# Binder variants against cob(I)yrinic acid a,c-diamide adenosyltransferase

The target is cob(I)yrinic acid a,c-diamide adenosyltransferase: MSEAERSETAAERAPREERLRRRSRRERPMLIVNTGKGKGKSTAAFGVMLRGWARGYRIGVYQFVKSGKWNVGEQRAAEALGNIDWFKMGDGWTWTVRDLEVSEDLAREGWEEVKRRISDETYDMVILDEFTYPMKWGWVDTEEVVGFLRNRPGFQHVIVTGRDAPERLVEAADLVSEVRKVKHPMDEGFKGQKGIEW

The starting minibinder: GEGDVLSEAEERLLEILKKEAREDYKEFKRELKEEDDDDDNEVMIDKHHWMSEQLKKAQRLHAELIGPSPSYALFLERFLEFLRELVKQ

This is the structural model for those sequences.
Amino acid sequence: MSEAERSETAAERAPREERLRRRSRRERPMLIVNTGKGKGKSTAAFGVMLRGWARGYRIGVYQFVKSGKWNVGEQRAAEALGNIDWFKMGDGWTWTVRDLEVSEDLAREGWEEVKRRISDETYDMVILDEFTYPMKWGWVDTEEVVGFLRNRPGFQHVIVTGRDAPERLVEAADLVSEVRKVKHPMDEGFKGQKGIEW
Amino acid sequence: GEGDVLSEAEERLLEILKKEAREDYKEFKRELKEEDDDDDNEVMIDKHHWMSEQLKKAQRLHAELIGPSPSYALFLERFLEFLRELVKQ
Repeated sequence: MSEAERSETAAERAPREERLRRRSRRERPMLIVNTGKGKGKSTAAFGVMLRGWARGYRIGVYQFVKSGKWNVGEQRAAEALGNIDWFKMGDGWTWTVRDLEVSEDLAREGWEEVKRRISDETYDMVILDEFTYPMKWGWVDTEEVVGFLRNRPGFQHVIVTGRDAPERLVEAADLVSEVRKVKHPMDEGFKGQKGIEW
Repeated sequence: GEGDVLSEAEERLLEILKKEAREDYKEFKRELKEEDDDDDNEVMIDKHHWMSEQLKKAQRLHAELIGPSPSYALFLERFLEFLRELVKQ
């Protein structure tokens, strides 16, 4: 028999309900996934990076599976802003035997480093750019990633980008955005544009 | 030296790998166009990975069917040369 609950009026219950609504609106560490086949997945993540930077966040960006010209502008901007550490898991592809052989090792090393930085709470926000591919290809174990990110210490936002995000990662995320290709200049014979695509 | 000419087994394996890679690439390219018509960063990511997987296959089969060989580096380079030309198509 609930003695206090039976005597509660609607007015008395309202503060409890408001506290619950406030708790659901409290700050919490977010796991964000930007996926889909359209352009804009990484750009959206870097936009969130700018918001975090403006709030004084320490930010780490880890780029996986990198061709040589990718995101040079954003890296230069991040270096000028300060308080953003930028790491590439490879400095561009030479299409040699060695280049093709080291890609998996670089991705694994990158993931191990990310785990260390998250474990010691180095950053307030970590961006794992193009990280869906190491998981898709089995270079990094998806269940390990999901388990580790779910159990990360402290208040660290994590953003993962890339096409074909694993279902397990999508299920674990707090926010998932799917960027779809609706219309693209290449479908009409136009080339990529400097300042827009790199 | 011994490493500047492929063995007969390596030549035969190389021809098999080339034939299989050609057919695999046709399917890969069809899927790439239908799923992602773009071509800059993410197409390059997919092509790089495709080539890496073909190279791993060649390495595995060489190890299984031939074993240690003074011409192993040449074998891999000949296959990689083929792959580089193939993906330009």

All structures here are computed, and every binding outcome is inferred from them rather than measured.

## The middle of helix 2, and helix 3

My guess from the prediction is that S52M+A73R strengthens binding. On binder helix 2, S52 hydrogen-bonds to the backbone of target L100. M52 gives up that bond but lies against target L100, S103 and W139, plausibly covering more nonpolar surface. Position 73, on helix 3, makes no lasting contact before or after, though the trial cannot separate the two changes. This variant becomes the parent.

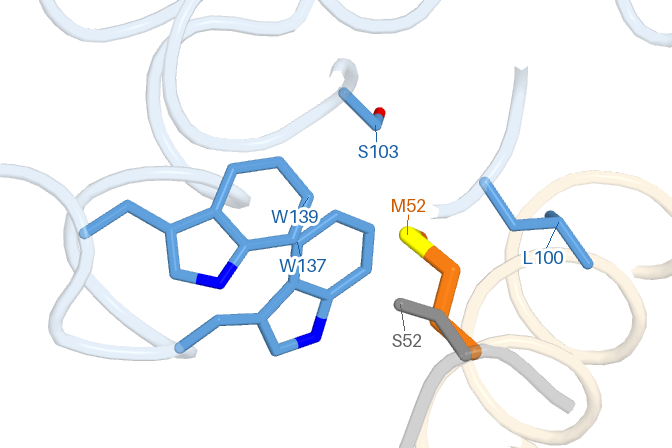
S52M, with the old side chain gray, the new one orange, and target L100, S103, W137 and W139 blue. Throughout, dashed lines are the polar contacts of just the one model drawn; some don't hold up in repeat predictions, and the text doesn't count them.

## Helix 2 and the target's aromatic surface

Introducing N41M+H49N sharply lowers predicted affinity. In the parent, N41 rests on target W70, and H49 on target W137 and W139. The variant cannot be placed reliably on the target, so I have no new contacts to explain the loss.

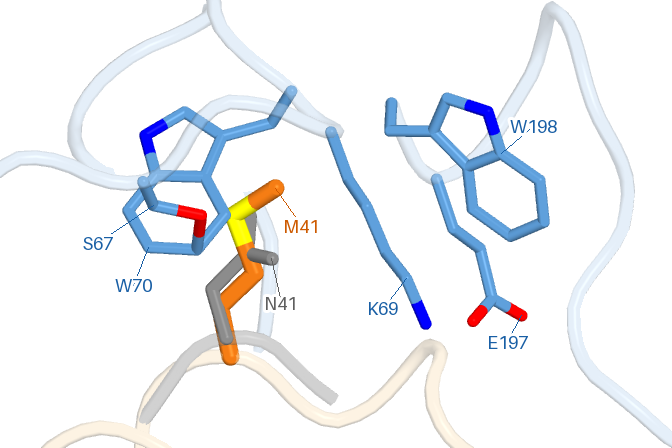
N41M laid onto the parent's pose, near target S67, W70 and W198.

Against the parent, D40Q+H49W ranks far lower for predicted binding. It removes the charge that pairs with target K39 and puts a larger ring beside target W137 and W139. Either could hurt, but the modelled complex is too uncertain to tell.

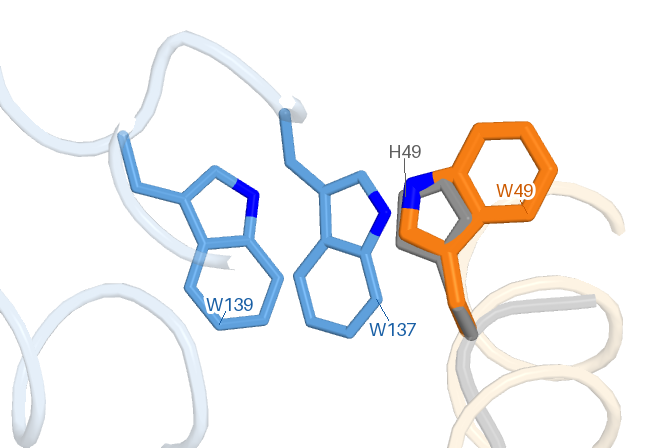
H49W beside target W137 and W139.

I expect N41D+H48F to weaken binding greatly. Binder H48 hydrogen-bonds to target D91 and W95 while nestling among W93, W95 and L100. Phenylalanine keeps a ring but lacks the hydrogen-bonding nitrogens, and D41 brings a charge next to target W70. With no dependable pose, both remain suspects.

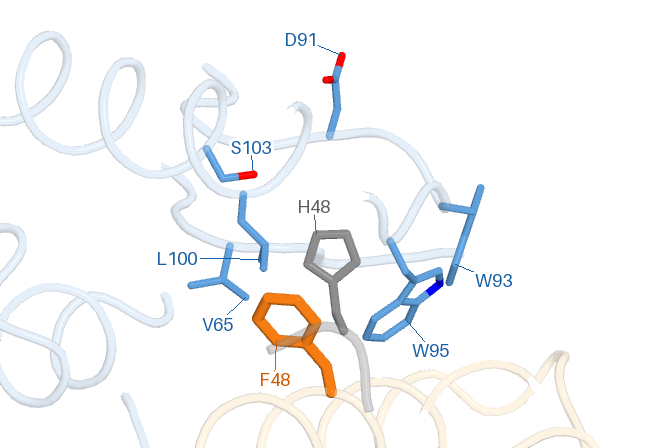
H48F among target D91, W93, W95 and L100.

Introducing H49Y+L76I causes a large drop in computed affinity. Tyrosine lengthens the side chain facing target W137 and W139, while isoleucine shifts the branch point of the one touching target V97. Poorer fit is conceivable at either site, but no convincing complex emerges to show it.

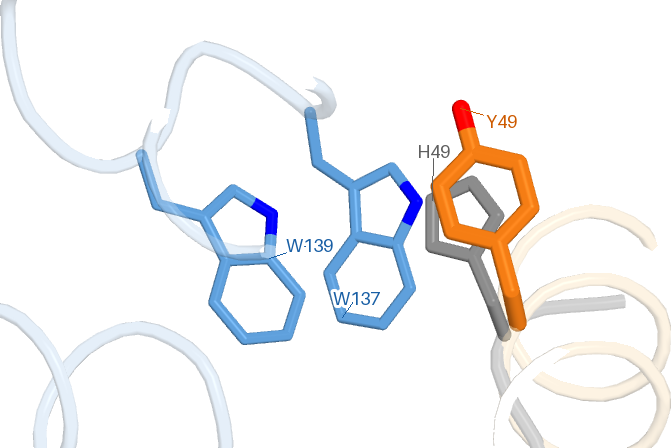
H49Y laid onto the parent's pose, beside target W137 and W139.

Compared with the parent, D46A+L76Y falls far behind in predicted binding. Alanine cannot keep binder D46's salt bridge to target R163, and tyrosine adds bulk opposite target V97. The variant's placement is doubtful, leaving the cause unresolved.

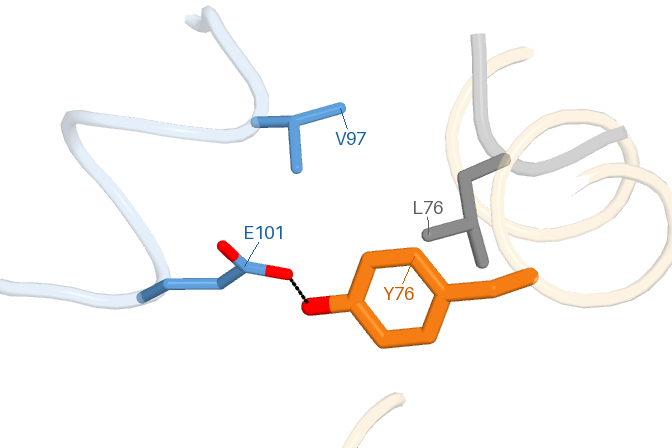
L76Y near target V97 and E101.

My reading of the prediction is that I45K weakens binding severely. Binder I45 sits among target V65, W70, W93, Y133 and W137. The variant has no trustworthy pose, but burying a charge in such a hydrophobic pocket is probably costly. The parent remains the S52M+A73R design.

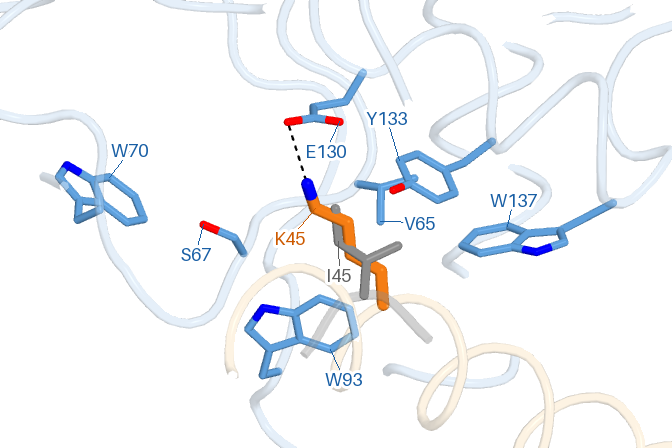
I45K among target V65, W70, W93, Y133 and W137.

## Around target V97 and E101

Introducing L80V greatly increases predicted affinity. On binder helix 3, valine touches the same target residues as leucine: T96, V97 and L100. Elsewhere, binder K47 now meets target W95, and binder H48 trades its hydrogen bond with target D91 for one with S103. I infer that the shorter side chain lets the helices settle more snugly. L80V is carried forward.

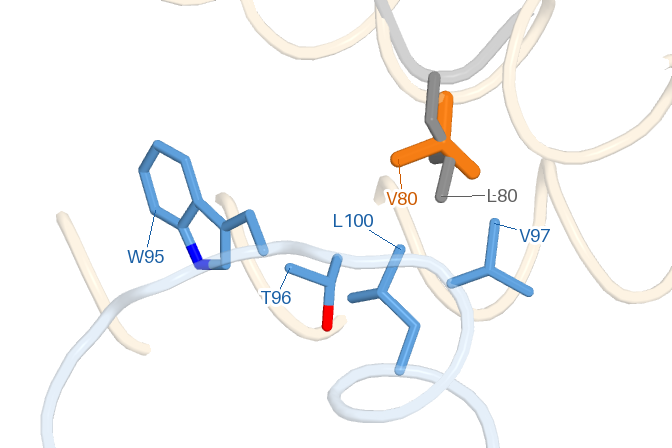
L80V against target W95, T96, V97 and L100.

Benchmarked against this parent, Q59K ranks about equally for predicted binding. Binder Q59 hydrogen-bonds to target E101, and K59 forms a salt bridge with it. One polar contact seems about as useful as the other, and Q59 stays.

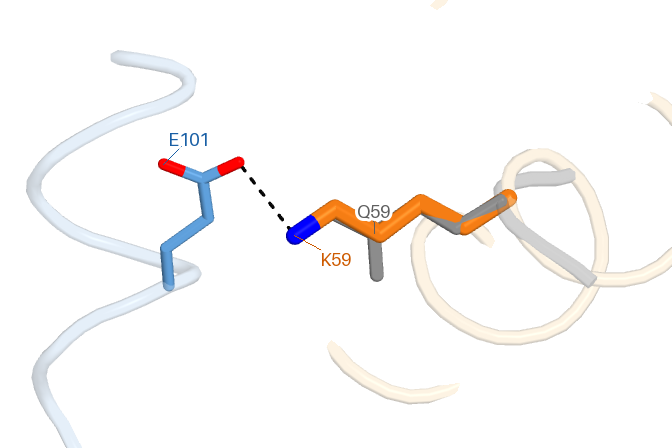
Q59K opposite target E101.

## The binder loop and the target's R163 and W137 side

I expect D37I+D46Y to strengthen binding. In the binder loop, D37 lies near the like-charged target D187, whereas I37 leans on target R163. Binder position 46 loses its salt bridge to R163, but the tyrosine meets target Y133 and hydrogen-bonds to K136. Binder D38 gains a salt bridge with target K181, though it also nears D187, and binder D40 loses its bridge with target K39. Added packing may outweigh the losses, and both changes enter the parent with shared credit.

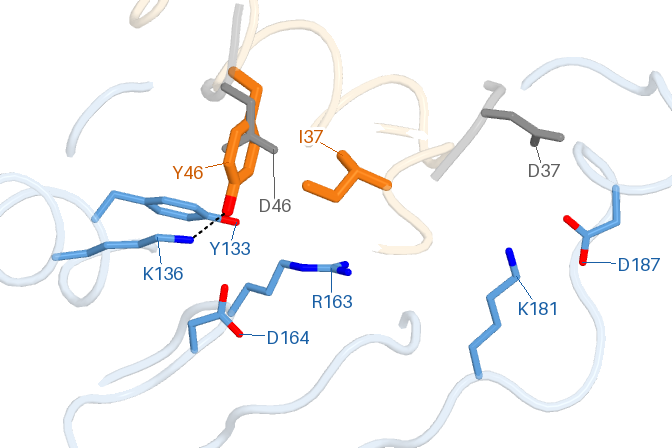
D37I+D46Y with target Y133, K136, R163 and D187.

Introducing I37R+L76P decreases predicted affinity. Binder R37 pairs with target D164 but approaches the positive K136 and R163. Binder P76 still touches target V97, yet proline tends to disrupt a helix. Repulsion, helix strain or both could be responsible, and neither change is kept.

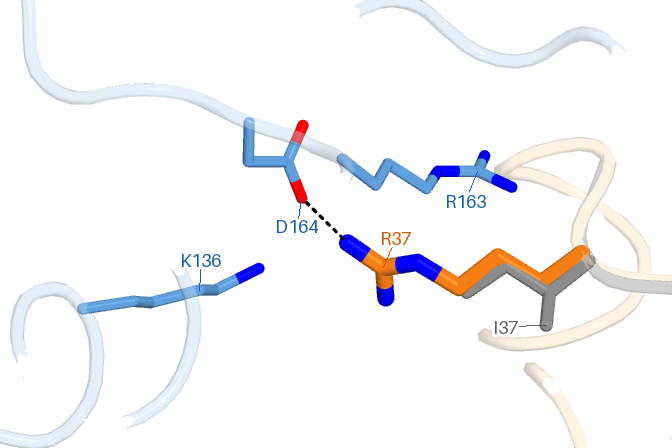
I37R near target K136, R163 and D164.

Set against the parent, H49N ranks about the same for modelled binding. Asparagine keeps contact with target W137 and loses W139, while binder Y46 also reaches W137. H49 stays, but its ring appears dispensable here, so the earlier N41M+H49N loss may reflect that pairing or that older parent.

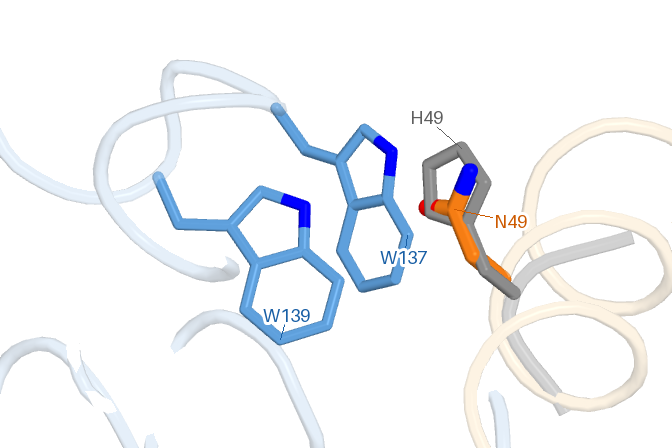
H49N beside target W137 and W139.

## Helix 3 and its helix 2 neighbours

My guess from the model is that N41E+R73W weakens binding. Binder position 41 leaves target W70 and only grazes W198. Binder R73, which in this parent forms a salt bridge with target E101, becomes a tryptophan lying on V97 and E101. The lost contact at position 41 may matter, but it is not tested alone. The parent stands.

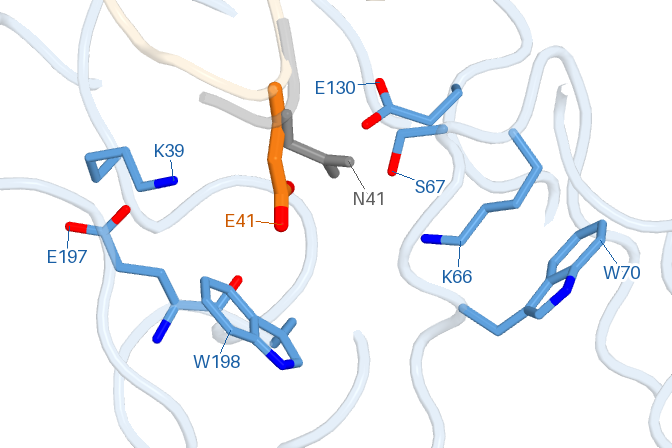
N41E with target W70, E130, E197 and W198.

Introducing V80L+R84T lowers computed affinity. Binder R84 lies along target W95 and hydrogen-bonds to its backbone, while threonine scarcely reaches it. Binder L80 adds a contact with W95, but binder I45 loses target W93. The result fits the earlier preference for valine, though R84T's share is unknown. Both changes are dropped.

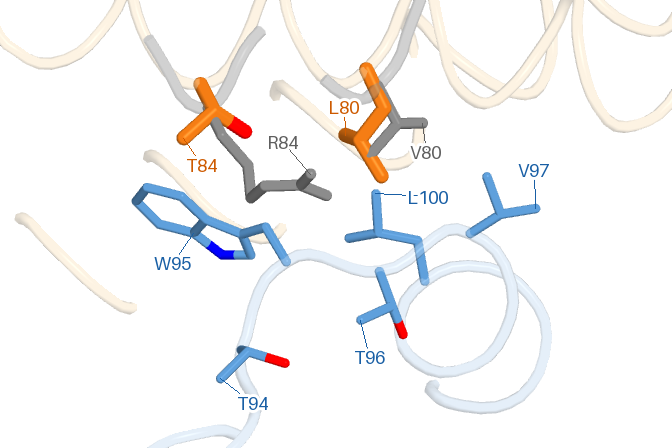
V80L+R84T along target W95, T96, V97 and L100.

Relative to the parent, L55Y+R73D ranks lower for predicted binding. Binder L55 touches target L100, and tyrosine adds V97 and a hydrogen bond to E101. However, binder Q59 and position 73 both lose target E101, and binder L76 loses V97. The ring may displace its neighbours, and aspartate is a poor partner for glutamate. The parent is unchanged.

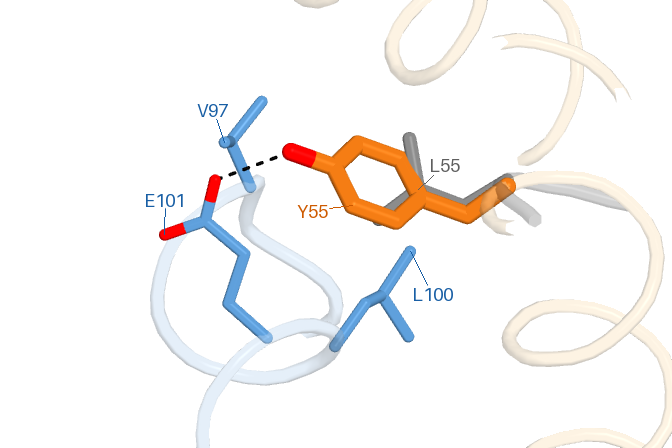
L55Y against target V97, L100 and E101.

## The charged edges

I expect N41M+E42Q to leave binding essentially unchanged. Binder M41 keeps target W70 and adds S67. Binder E42's salt bridges to target K41 and R163 give way to a hydrogen bond from Q42 to R163. Either those bridges contribute little or methionine compensates, and the pair is not carried forward.

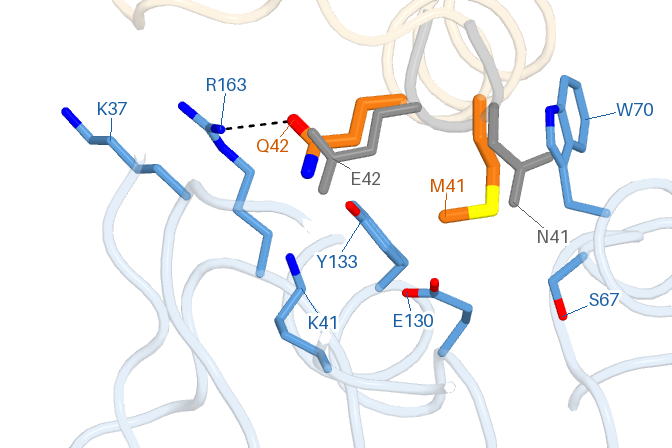
N41M+E42Q with target K41, S67, W70 and R163.

Introducing R73M leaves predicted affinity about where it was. The salt bridge with target E101 disappears, and methionine merely brushes V97. Meanwhile binder D40 meets target W70, and binder N41 hydrogen-bonds to target E130. The bridge looks optional, though the parent keeps R73.

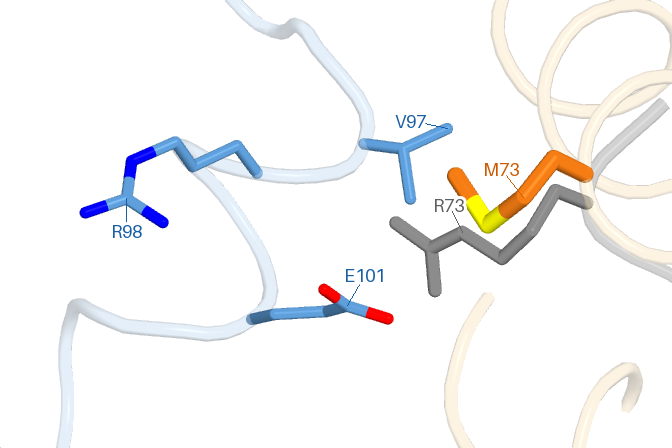
R73M near target V97, R98 and E101.

## The whole interface

The best design carries D37I+D46Y+S52M+A73R+L80V and ranks far above the start for predicted binding, with a confidently modelled interface.

Its sequence: GEGDVLSEAEERLLEILKKEAREDYKEFKRELKEEDIDDDNEVMIYKHHWMMEQLKKAQRLHAELIGPSPSYRLFLERFVEFLRELVKQ

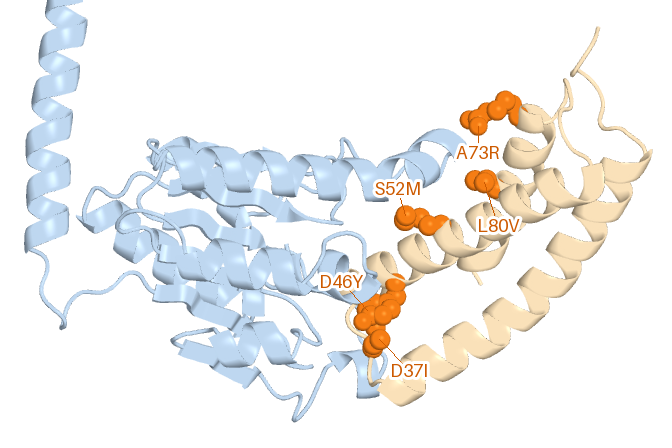
The final complex, with the target pale blue, the binder pale orange, and side chains that differ from the start as orange spheres.

The predictions favor a binder whose helix 2 covers the target's aromatic surface. That means hydrophobic I45 in the pocket of target V65, W93, Y133 and W137, and probably a hydrogen-bonding ring such as H48 beside target W93 and W95. On helix 3, compact V80 is preferred to leucine against target T96, V97 and L100. Nonpolar M52 and I37, aromatic Y46 and the long R84 also feature in the favored binder, though each is tested only alongside another change.

The polar edges look more tolerant: the binder accepts lysine at 59, methionine at 73 and, in the final background, asparagine at 49, without predicted gain.

The clearest thing to avoid is a positive charge at binder position 45. Paired changes also counsel caution with larger rings at 49 or 55, phenylalanine at 48, acids at 41, and replacements for L76.